Mutating a minibinder against a Gluconobacter PARP-type domain-containing protein

The binder covers a set of strands and their adjoining loops on a PARP-type domain-containing protein from Gluconobacter. Part of this surface mixes aromatic rings with small residues, and a neighbouring part is rich in lysine and arginine.

Target sequence: MGFYSEKLVTPRKRHLCDACLKFINPVETYLRAAGVSDGDFWSGAYHPDCREWEVKANREEHGYFSDDWTPLHELVTECDEVLNNAPKSVRDRFKPAGDPA

Starting minibinder, 86 residues: PIYYYMTLREALELAIRYYREDRYMAESILEYILVMFADDDDDDDDDDFNYDALFNEVLEGYDVDNMSYEEQREFIRRLRRIARGQ

Co-folded model of the target and the binder:
């Protein structure tokens, strides 16, 4: 039996999104998630859309009944379809800096 | 997802348990408490928190199960002030 909680939070500082490894800008809402798995506490910060996509991608990659988990930033390096099928806001975070509009 | 929310008592006990085993983890649990049990959606994950003062307060062993929800909210607000040095 595992513990899990999440809450939408307005940040006081920049946070690094654990799904895309890009900064969450101040004053935008971010998702704080935390839990206890196998007796170990964990906590993470996420852009809400990145986290939603990470959950969906993991369910497709590992199946709905698997405990296996791969962070989104790793999944996109392993499978082009993960990034190609992501919402635009999520895809844009994986673009190299300075790309023309 | 189907998950159990940790009670304030359980979260405080977990922080105390980790205090002796893994100080970094205990600090992370305190940050969780300050964010998740607050009555607002403000972030209280601050690099300048006074964790020593926080742990001293938590280690006094308050009986949070006999607090009303409003008393628990006021307790969390006080912990946030302590963390910020206020």
């Amino acid at each position: 039996m595992g513990f899990y909680s999440e809450k939408l939070v307005t940040p006081r500082k920049r946070h690094l999104c654990d799904a895309c490894l890009k900064f969450i800008n101040p004053v935008e809402t971010y998702l704080r998630a935390a839990g206890v798995s196998d007796g170990d506490f964990w906590s993470g910060a996420y852009h809400p859309d990145c986290r939603e996509w990470e959950v969906k991608a993991n369910r497709e990659e590992h199946g709905y009944f698997s405990d296996d988990w791969t962070p989104l930033h790793e999944l996109v390096t392993e499978c082009d379809e993960v990034l190609n099928n992501a919402p635009k806001s999520v895809r844009d975070r994986f673009k190299p800096a300075g790309d023309p509009a | 997802p189907i998950y159990y929310y940790m009670t304030l008592r359980e979260a405080l006990e977990l922080a105390i348990r980790y205090y002796r085993e893994d100080r970094y983890m205990a600090e992370s649990i305190l940050e969780y408490i300050l964010v998740m049990f607050a009555d607002d959606d403000d972030d209280d994950d601050d690099d300048d928190f006074n964790y020593d003062a926080l742990f001293n307060e938590v280690l006094e062993g308050y009986d949070v199960d006999n607090m009303s929800y409003e008393e628990q909210r006021e307790f969390i607000r006080r912990l946030r002030r302590i963390a910020r040095g206020q």

At the start, the binder's N-terminal loop lies along target Phe3, Tyr4 and Ser5, and its second helix crosses target Ala34 and Phe41. An aspartate-rich binder loop then reaches target Arg12, Lys13 and Arg32. All structures and outcomes here come from computation, not from experiment. Each variant is compared with the parent sequence, meaning the best design up to that point.

1. Y3T, Y4F, Y32R and M36E together are predicted to impair binding. In the parent, binder Tyr32 rests on target Phe3, Ala34 and Phe41, and binder Met36 lies against target Glu6, Lys7 and Arg32. Placing charges at these packing positions is a plausible cause, but the variant cannot be docked reliably, so there are no new contacts to interpret.

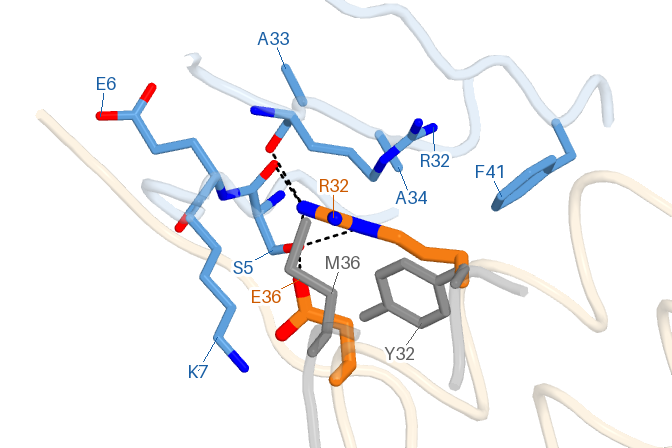
Y32R and M36E near target Lys7, Arg32, Ala34 and Phe41, with old side chains in gray, new ones in orange and target residues in blue. Here and below, any dashes link polar atoms that lie close in one sampled model; the discussion ignores those that don't recur across predictions.

2. Y4R is predicted to improve binding. The binder's tyrosine only grazes the target, whereas the arginine residue lies against target Phe3 and forms main-chain hydrogen bonds with target Gly2 and Tyr4. Binder Tyr3 and Glu10 also gain contacts, with target Gly2 and Phe3 respectively. No salt bridge appears, so the benefit probably comes from how the loop sits along the strand. Y4R is carried forward.

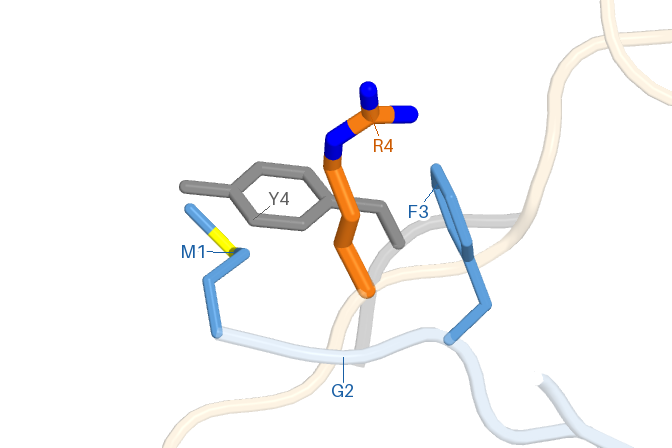
Y4R beside target Met1, Gly2 and Phe3.

3. Y32F with D45P gives a predicted gain. Without its hydroxyl, binder residue 32 loses a hydrogen bond to target Ser5, but its ring now packs against target Phe3, Ser5 and Gly35 as well as Ala34 and Phe41. Binder Pro45 gives up the aspartate's salt bridges to target Lys13 and Arg32. The binder shifts, bringing its Ser28 to target Val36 and Gly39 and undoing the backbone pairing of its Arg4. Better seating of the ring may outweigh the lost polar contacts, though the mutations are not tested separately. Both enter the parent sequence.

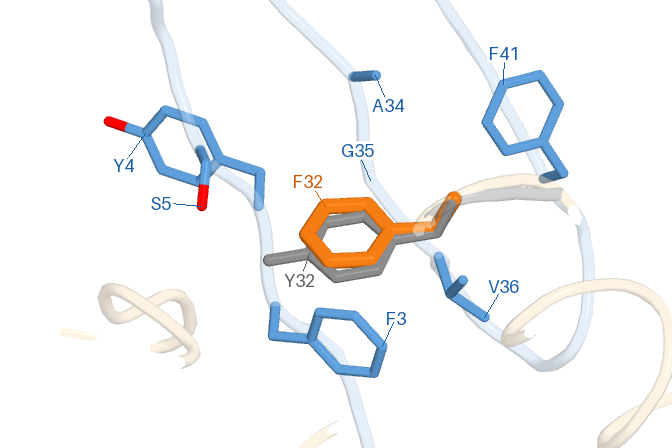
Y32F among target Phe3, Ser5, Ala34, Gly35 and Phe41, with the old binder laid onto the new pose.

4. F32L is predicted to be very harmful. Leucine still reaches target Ala34 and Phe41 but lets go of Phe3, Ser5 and Gly35, and binder Ile29 also leaves target Phe3. Binder Arg4 regains a backbone bond, which does not make up the difference. This single mutation suggests that hydrophobicity alone is insufficient, and that the patch needs the breadth of a flat ring. The binder keeps Phe32.

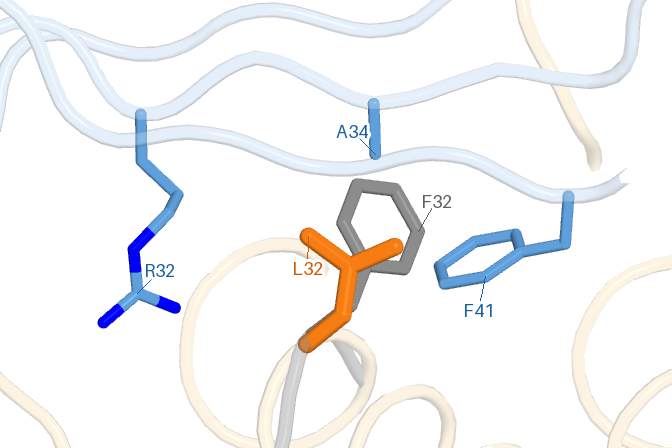
F32L near target Arg32, Ala34 and Phe41, with the old binder superposed on the new pose.

5. P1Q and S28A are predicted to be harmless, with no real gain. Binder residue 1 has no lasting contact in either form. Binder Ala28 stays against target Val36 but loses the serine's contact with target Phe41 and its hydrogen bond to the target Gly39 backbone, so those interactions appear dispensable. The parent sequence is unchanged.

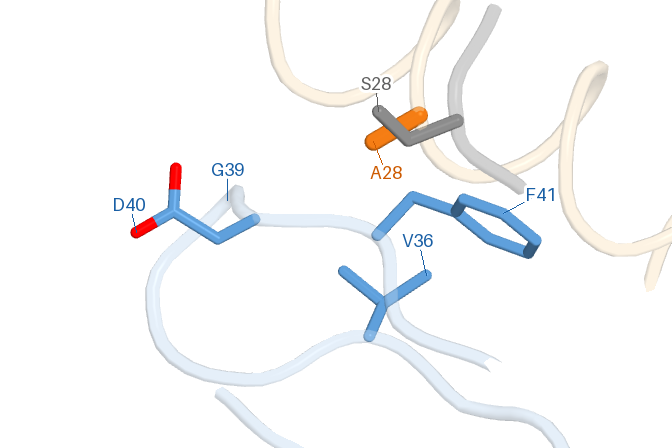
S28A beside target Val36, Gly39, Asp40 and Phe41.

6. Y5R and F32A bring a large predicted loss. Binder Arg5 only skims the strand where the tyrosine rests on target Ser5. Binder Ala32 remains near target Phe3, Gly35 and Phe41 but no longer reaches Ser5 or Ala34. Removing the ring is the likelier cause, given the leucine result, although Y5R may contribute. Neither is kept.

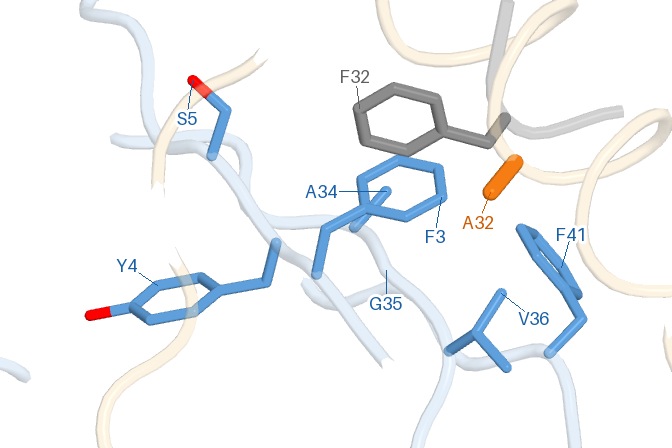
F32A among target Phe3, Ser5, Ala34, Gly35 and Phe41.

7. The combination of P1Q, I2Y, I29T and D43P is predicted to be helpful. Binder Ile2 hardly meets target Gly2, while the tyrosine replacing it reaches target Phe65. Binder Thr29 preserves the contact with target Phe3, and binder Met25 moves from target Gly39 to Phe3 and Val36. Binder residues 1 and 43 hold no steady contact before or after. The added aromatic pairing is an attractive explanation, but it is not isolated. All four mutations are carried forward.

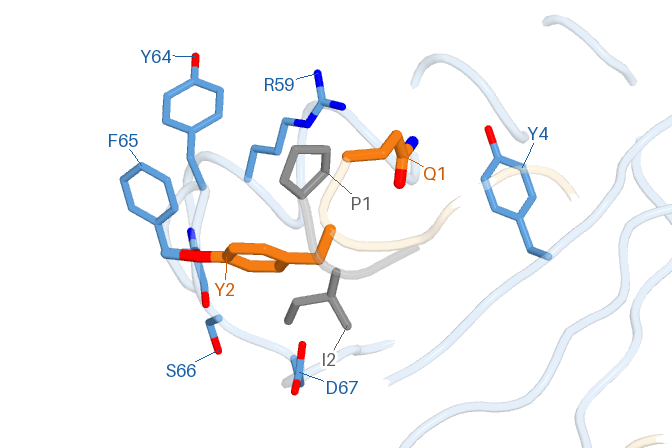
I2Y and P1Q near target Tyr4, Tyr64, Phe65 and Asp67.

8. E13A leaves predicted binding about the same. This position in the binder's first helix makes no persistent contact as either glutamate or alanine, which probably explains the tolerance. Elsewhere, hydrogen bonds appear to target Lys13 and Arg32, and binder Tyr3 leaves target Gly2. The mutation is not adopted.

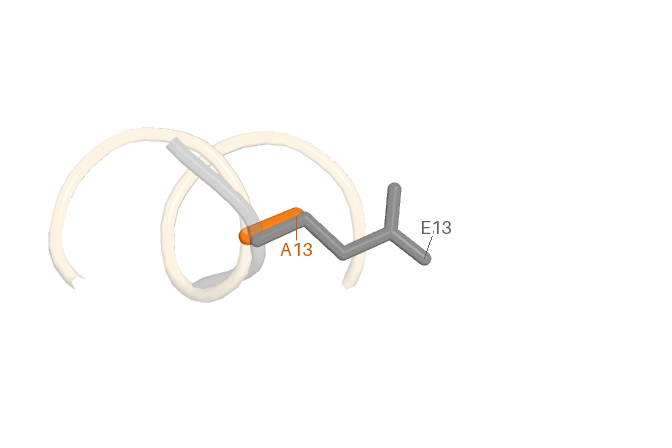
E13A, with no target residue close enough to be drawn.

9. Y3G is predicted to impair binding severely. Binder Tyr3 lies against target Gly2, Phe3, Tyr4 and Ser37 and hydrogen bonds to that serine, bridging separate stretches of the target chain. Glycine retains only a faint touch on target Gly2. The lost packing, perhaps together with a more flexible loop, is the likely cost, and the tyrosine stays.

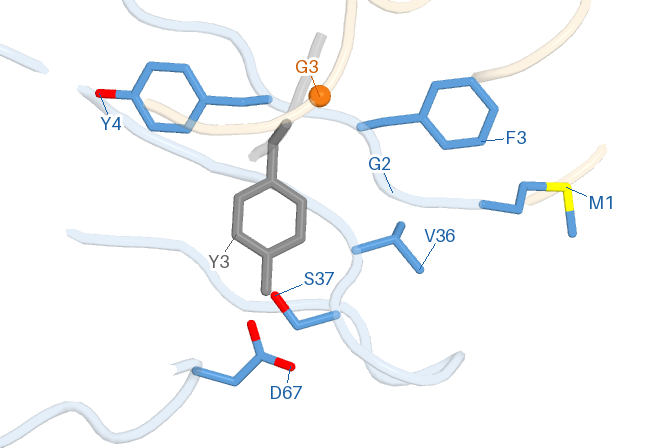
Y3G beside target Gly2, Phe3, Tyr4 and Ser37.

10. For Q1M, Y2V, A38T and D39Q, the predicted loss is large. Binder Met1 finds target Asp67, but binder Val2 does not reach target Phe65 as the tyrosine does. Binder residues 36 and 38 lose their backbone hydrogen bonds to target Arg32, while binder residue 39 remains peripheral. The damage could arise at either end of the interface, and the variant is dropped.

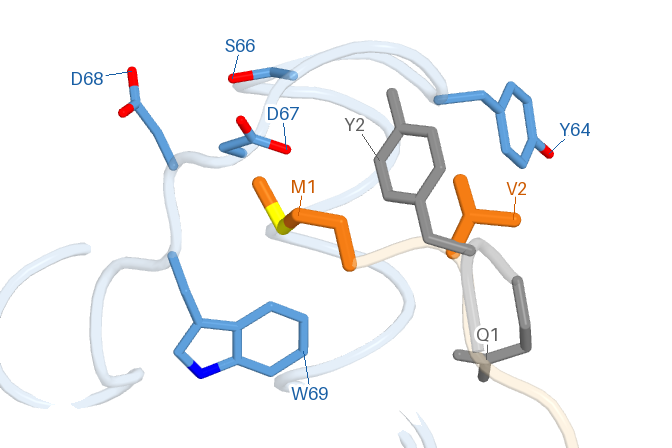
Q1M and Y2V near target Tyr64, Ser66 and Asp67, with the old binder laid onto the new pose.

11. Y3L, R4F, Y5S and Y24S are together predicted to be harmless. Binder Leu3 trades the tyrosine's contacts for target Glu6. Binder Phe4 leans on target Tyr4 and moves its backbone pairing from that residue to target Glu6, while binder Ser5 makes little contact. Binder Ser24 hydrogen bonds to the backbone of target Gly39, replacing the tyrosine's bond to target Asp40. The N-terminal loop seems to find another register along the strand, which may offset the loss of its Tyr3. With no gain, the parent sequence stands.

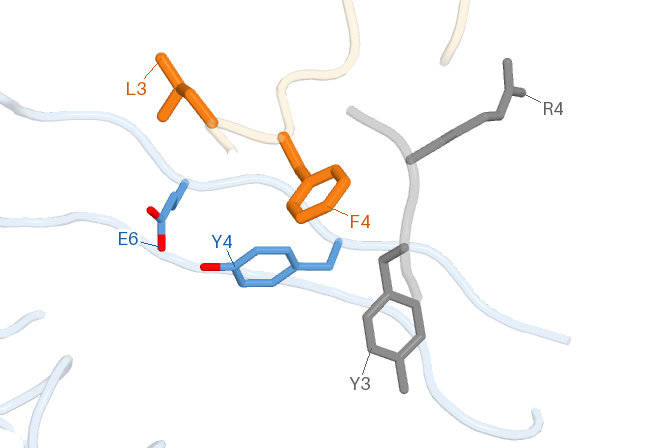
Y3L and R4F beside target Tyr4 and Glu6, with the old binder superposed on the new pose.

12. L30I with D41P is predicted to be strongly harmful. Binder residue 30 has no stable target contact in either form. Binder Pro41 still touches target Arg12 but cannot make the aspartate's salt bridge, and binder Met6 and Met36 lose backbone hydrogen bonds to target Ser5 and Arg32 respectively. The missing charge is a reasonable suspect, although a β-branched isoleucine could also disturb the helix. Both are discarded.

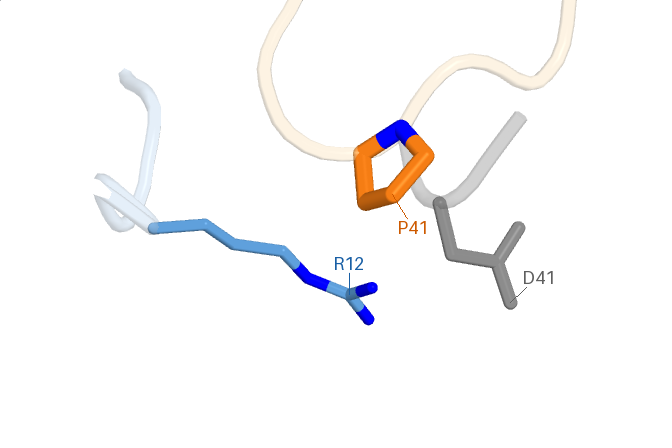
D41P beside target Arg12, with the old binder laid onto the new pose.

13. Y24H and M36K produce a large predicted loss. In the parent, binder Tyr24 touches target Gly39 and hydrogen bonds to Asp40, while binder Met36 nestles among target Ser5, Glu6, Lys7, Arg32 and Ala34. A lysine there would bring positive charge close to the target's own lysine and arginine. Repulsion is only an inference, because the variant has no trustworthy placement on the target. It is not retained.

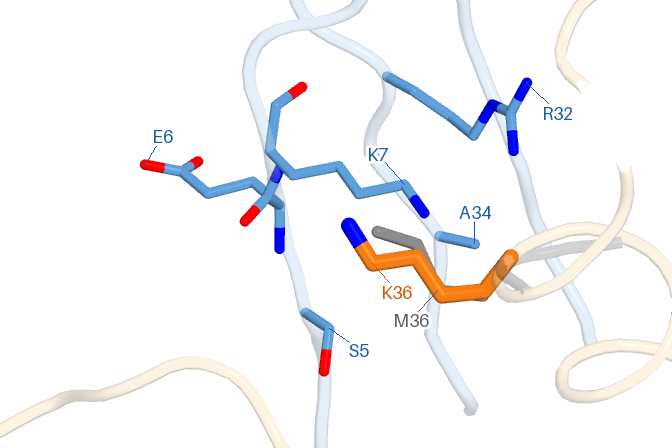
M36K near target Glu6, Lys7, Arg32 and Ala34, with the variant laid onto the earlier design's pose.

14. Y3K, M6D, L14V and F32W are predicted to weaken binding greatly. Binder Lys3 merely brushes target Tyr4, and binder Asp6 and Val14 both lose contact with target Phe3, the former also giving up its backbone bonds to the strand. Binder Trp32 keeps much of the phenylalanine's footprint but misses target Tyr4 and Gly35. With so much packing removed around target Phe3, the tryptophan cannot be judged separately. None is carried forward.

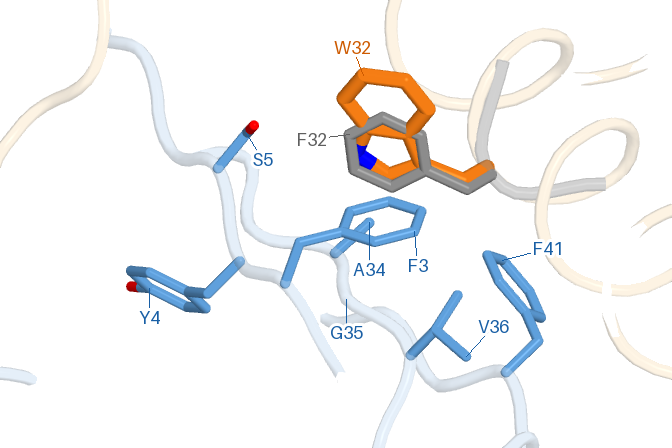
F32W among target Phe3, Ser5, Ala34 and Phe41.

15. With Q1L, R4N, L14K and E31G, predicted binding falls sharply. Binder residue 1 stays free of the target. Binder Asn4 pairs with the backbone of target Glu6 instead of Tyr4, and binder Tyr3 comes away from target Gly2, Phe3 and Tyr4. Binder Lys14 still meets target Phe3 but brings a charge to a hydrophobic contact. Binder Gly31 nearly loses target Phe41 and may loosen its own helix. Any of these could matter, and the parent sequence remains.

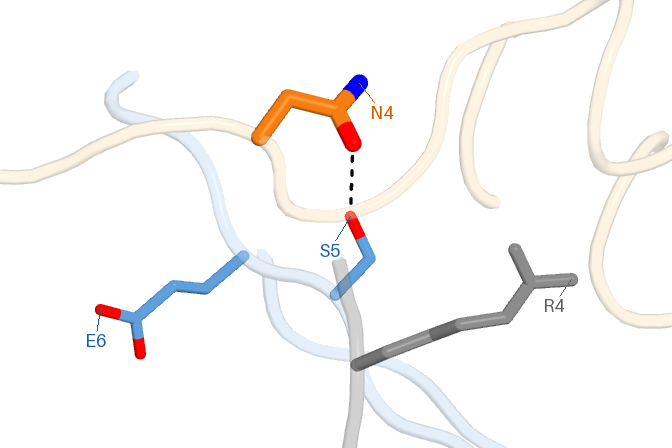
R4N beside target Ser5 and Glu6, with the old binder superposed on the new pose.

16. A38D and D41E are predicted to be very harmful. Binder Asp38 keeps the backbone bond to target Arg32 and adds one to Lys7. Binder Glu41 conserves the charge yet loses the salt bridge to target Arg12, bonding through its backbone to target Arg32 instead, and binder Asp40 leaves target Val9. The placement of the acidic groups appears to matter more than the total negative charge. Neither mutation is kept.

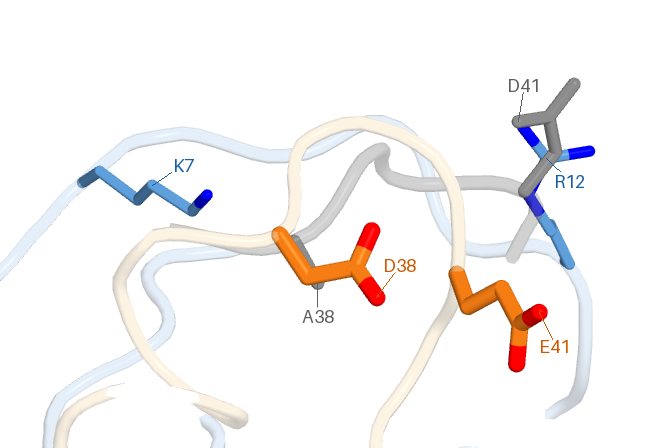
D41E and A38D near target Lys7 and Arg12, with the old binder laid onto the new pose.

17. Y3N, S28F, F32T and F37E cause a heavy predicted loss. They remove the well-packed rings of binder Tyr3 and Phe32, put a bulky group where binder Ser28 sits against target Val36, and add a charge at binder position 37, which scarcely meets the target. No dependable pose emerges to show the consequences, but the earlier single mutations at binder positions 3 and 32 make those likely contributors. The variant is set aside.

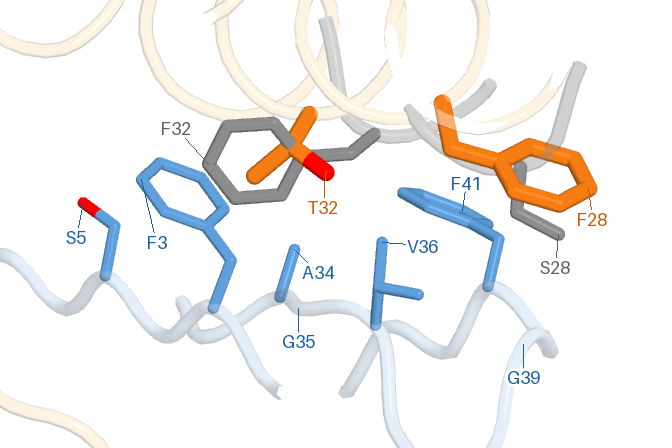
F32T and S28F among target Phe3, Ala34, Val36, Gly39 and Phe41.

18. D41P alone is predicted to impair binding severely. The proline again touches target Arg12 without a salt bridge. Farther off, binder Tyr3 and Met25 lose target Phe3, and new hydrogen bonds from binder Arg4 and Tyr5 do not compensate. L30I is therefore not needed for a loss like that in variant 12. The missing charge pair, proline's constraint on the loop, or both may be responsible. The binder keeps Asp41.

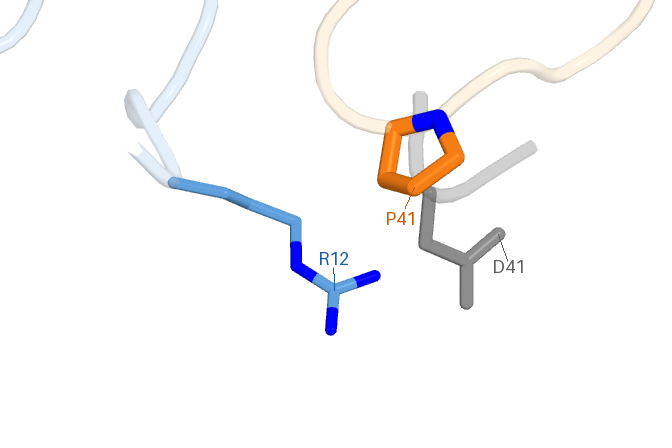
D41P next to target Arg12, with the old binder superposed on the new pose.

19. Y3F, E31Y, V35S and D39W add up to a large predicted loss. Binder Phe3 lacks the tyrosine's hydrogen bond to target Ser37 and its contact with target Tyr4. Binder Tyr31 and Ser35 both stay on target Phe41, the serine adding a hydrogen bond to target Arg32, while binder Trp39 finds no steady partner. Binder Met25 also leaves target Phe3 and Val36. The contacts do not single out a cause, and the mutations are not adopted.

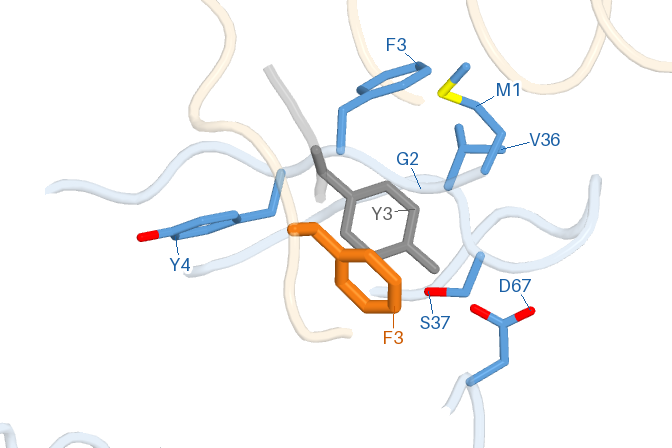
Y3F beside target Gly2, Phe3, Tyr4 and Ser37.

The best design overall is variant 7, which carries P1Q, I2Y, Y4R, I29T, Y32F, D43P and D45P. It is predicted to bind far better than the starting design, and its interface is modelled with confidence.

Final sequence: QYYRYMTLREALELAIRYYREDRYMAESTLEFILVMFADDDDPDPDDDFNYDALFNEVLEGYDVDNMSYEEQREFIRRLRRIARGQ

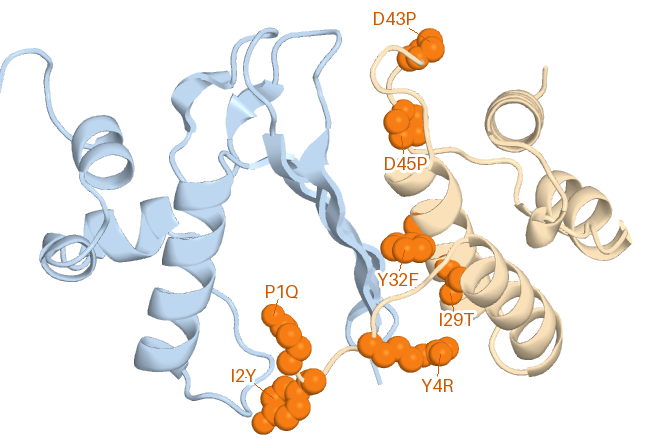
The whole final complex, with the target in pale blue, the binder in pale orange and the side chains that differ from the start as orange spheres.

The predictions favor a binder that covers the patch formed by target Phe3, Ala34, Gly35 and Phe41 with a flat aromatic ring. Phenylalanine at binder position 32 fills this role in the best design, and leucine is a poor substitute. Binder Met6, Leu14, Met25 and Thr29 complete the packing around target Phe3, while binder Met36 lays an uncharged, flexible side chain against target Lys7 and Arg32.

Along the target's first strand, the predictions favor backbone pairing through binder positions 4 and 6, with arginine preferred to tyrosine at 4. Binder position 3 needs a side chain that packs: tyrosine also hydrogen bonds to target Ser37, and leucine is tolerated in a variant whose loop changes register. Binder Tyr2 extends the interface to target Phe65, though its separate contribution is untested.

On the basic side, the favored arrangement has binder Asp40, Asp41 and Asp44 paired with target Arg32, Arg12 and Lys13 respectively, with the most direct evidence for Asp41. Not every aspartate is needed, since binder positions 43 and 45 accept proline. Binder positions 13 and 28 tolerate alanine.

The clearest things to avoid are a smaller, nonaromatic residue at binder position 32, glycine at 3 and proline at 41. New charges at binder packing positions 6, 14, 32 and 36 also accompany predicted losses, although they are seen only in combination with other mutations.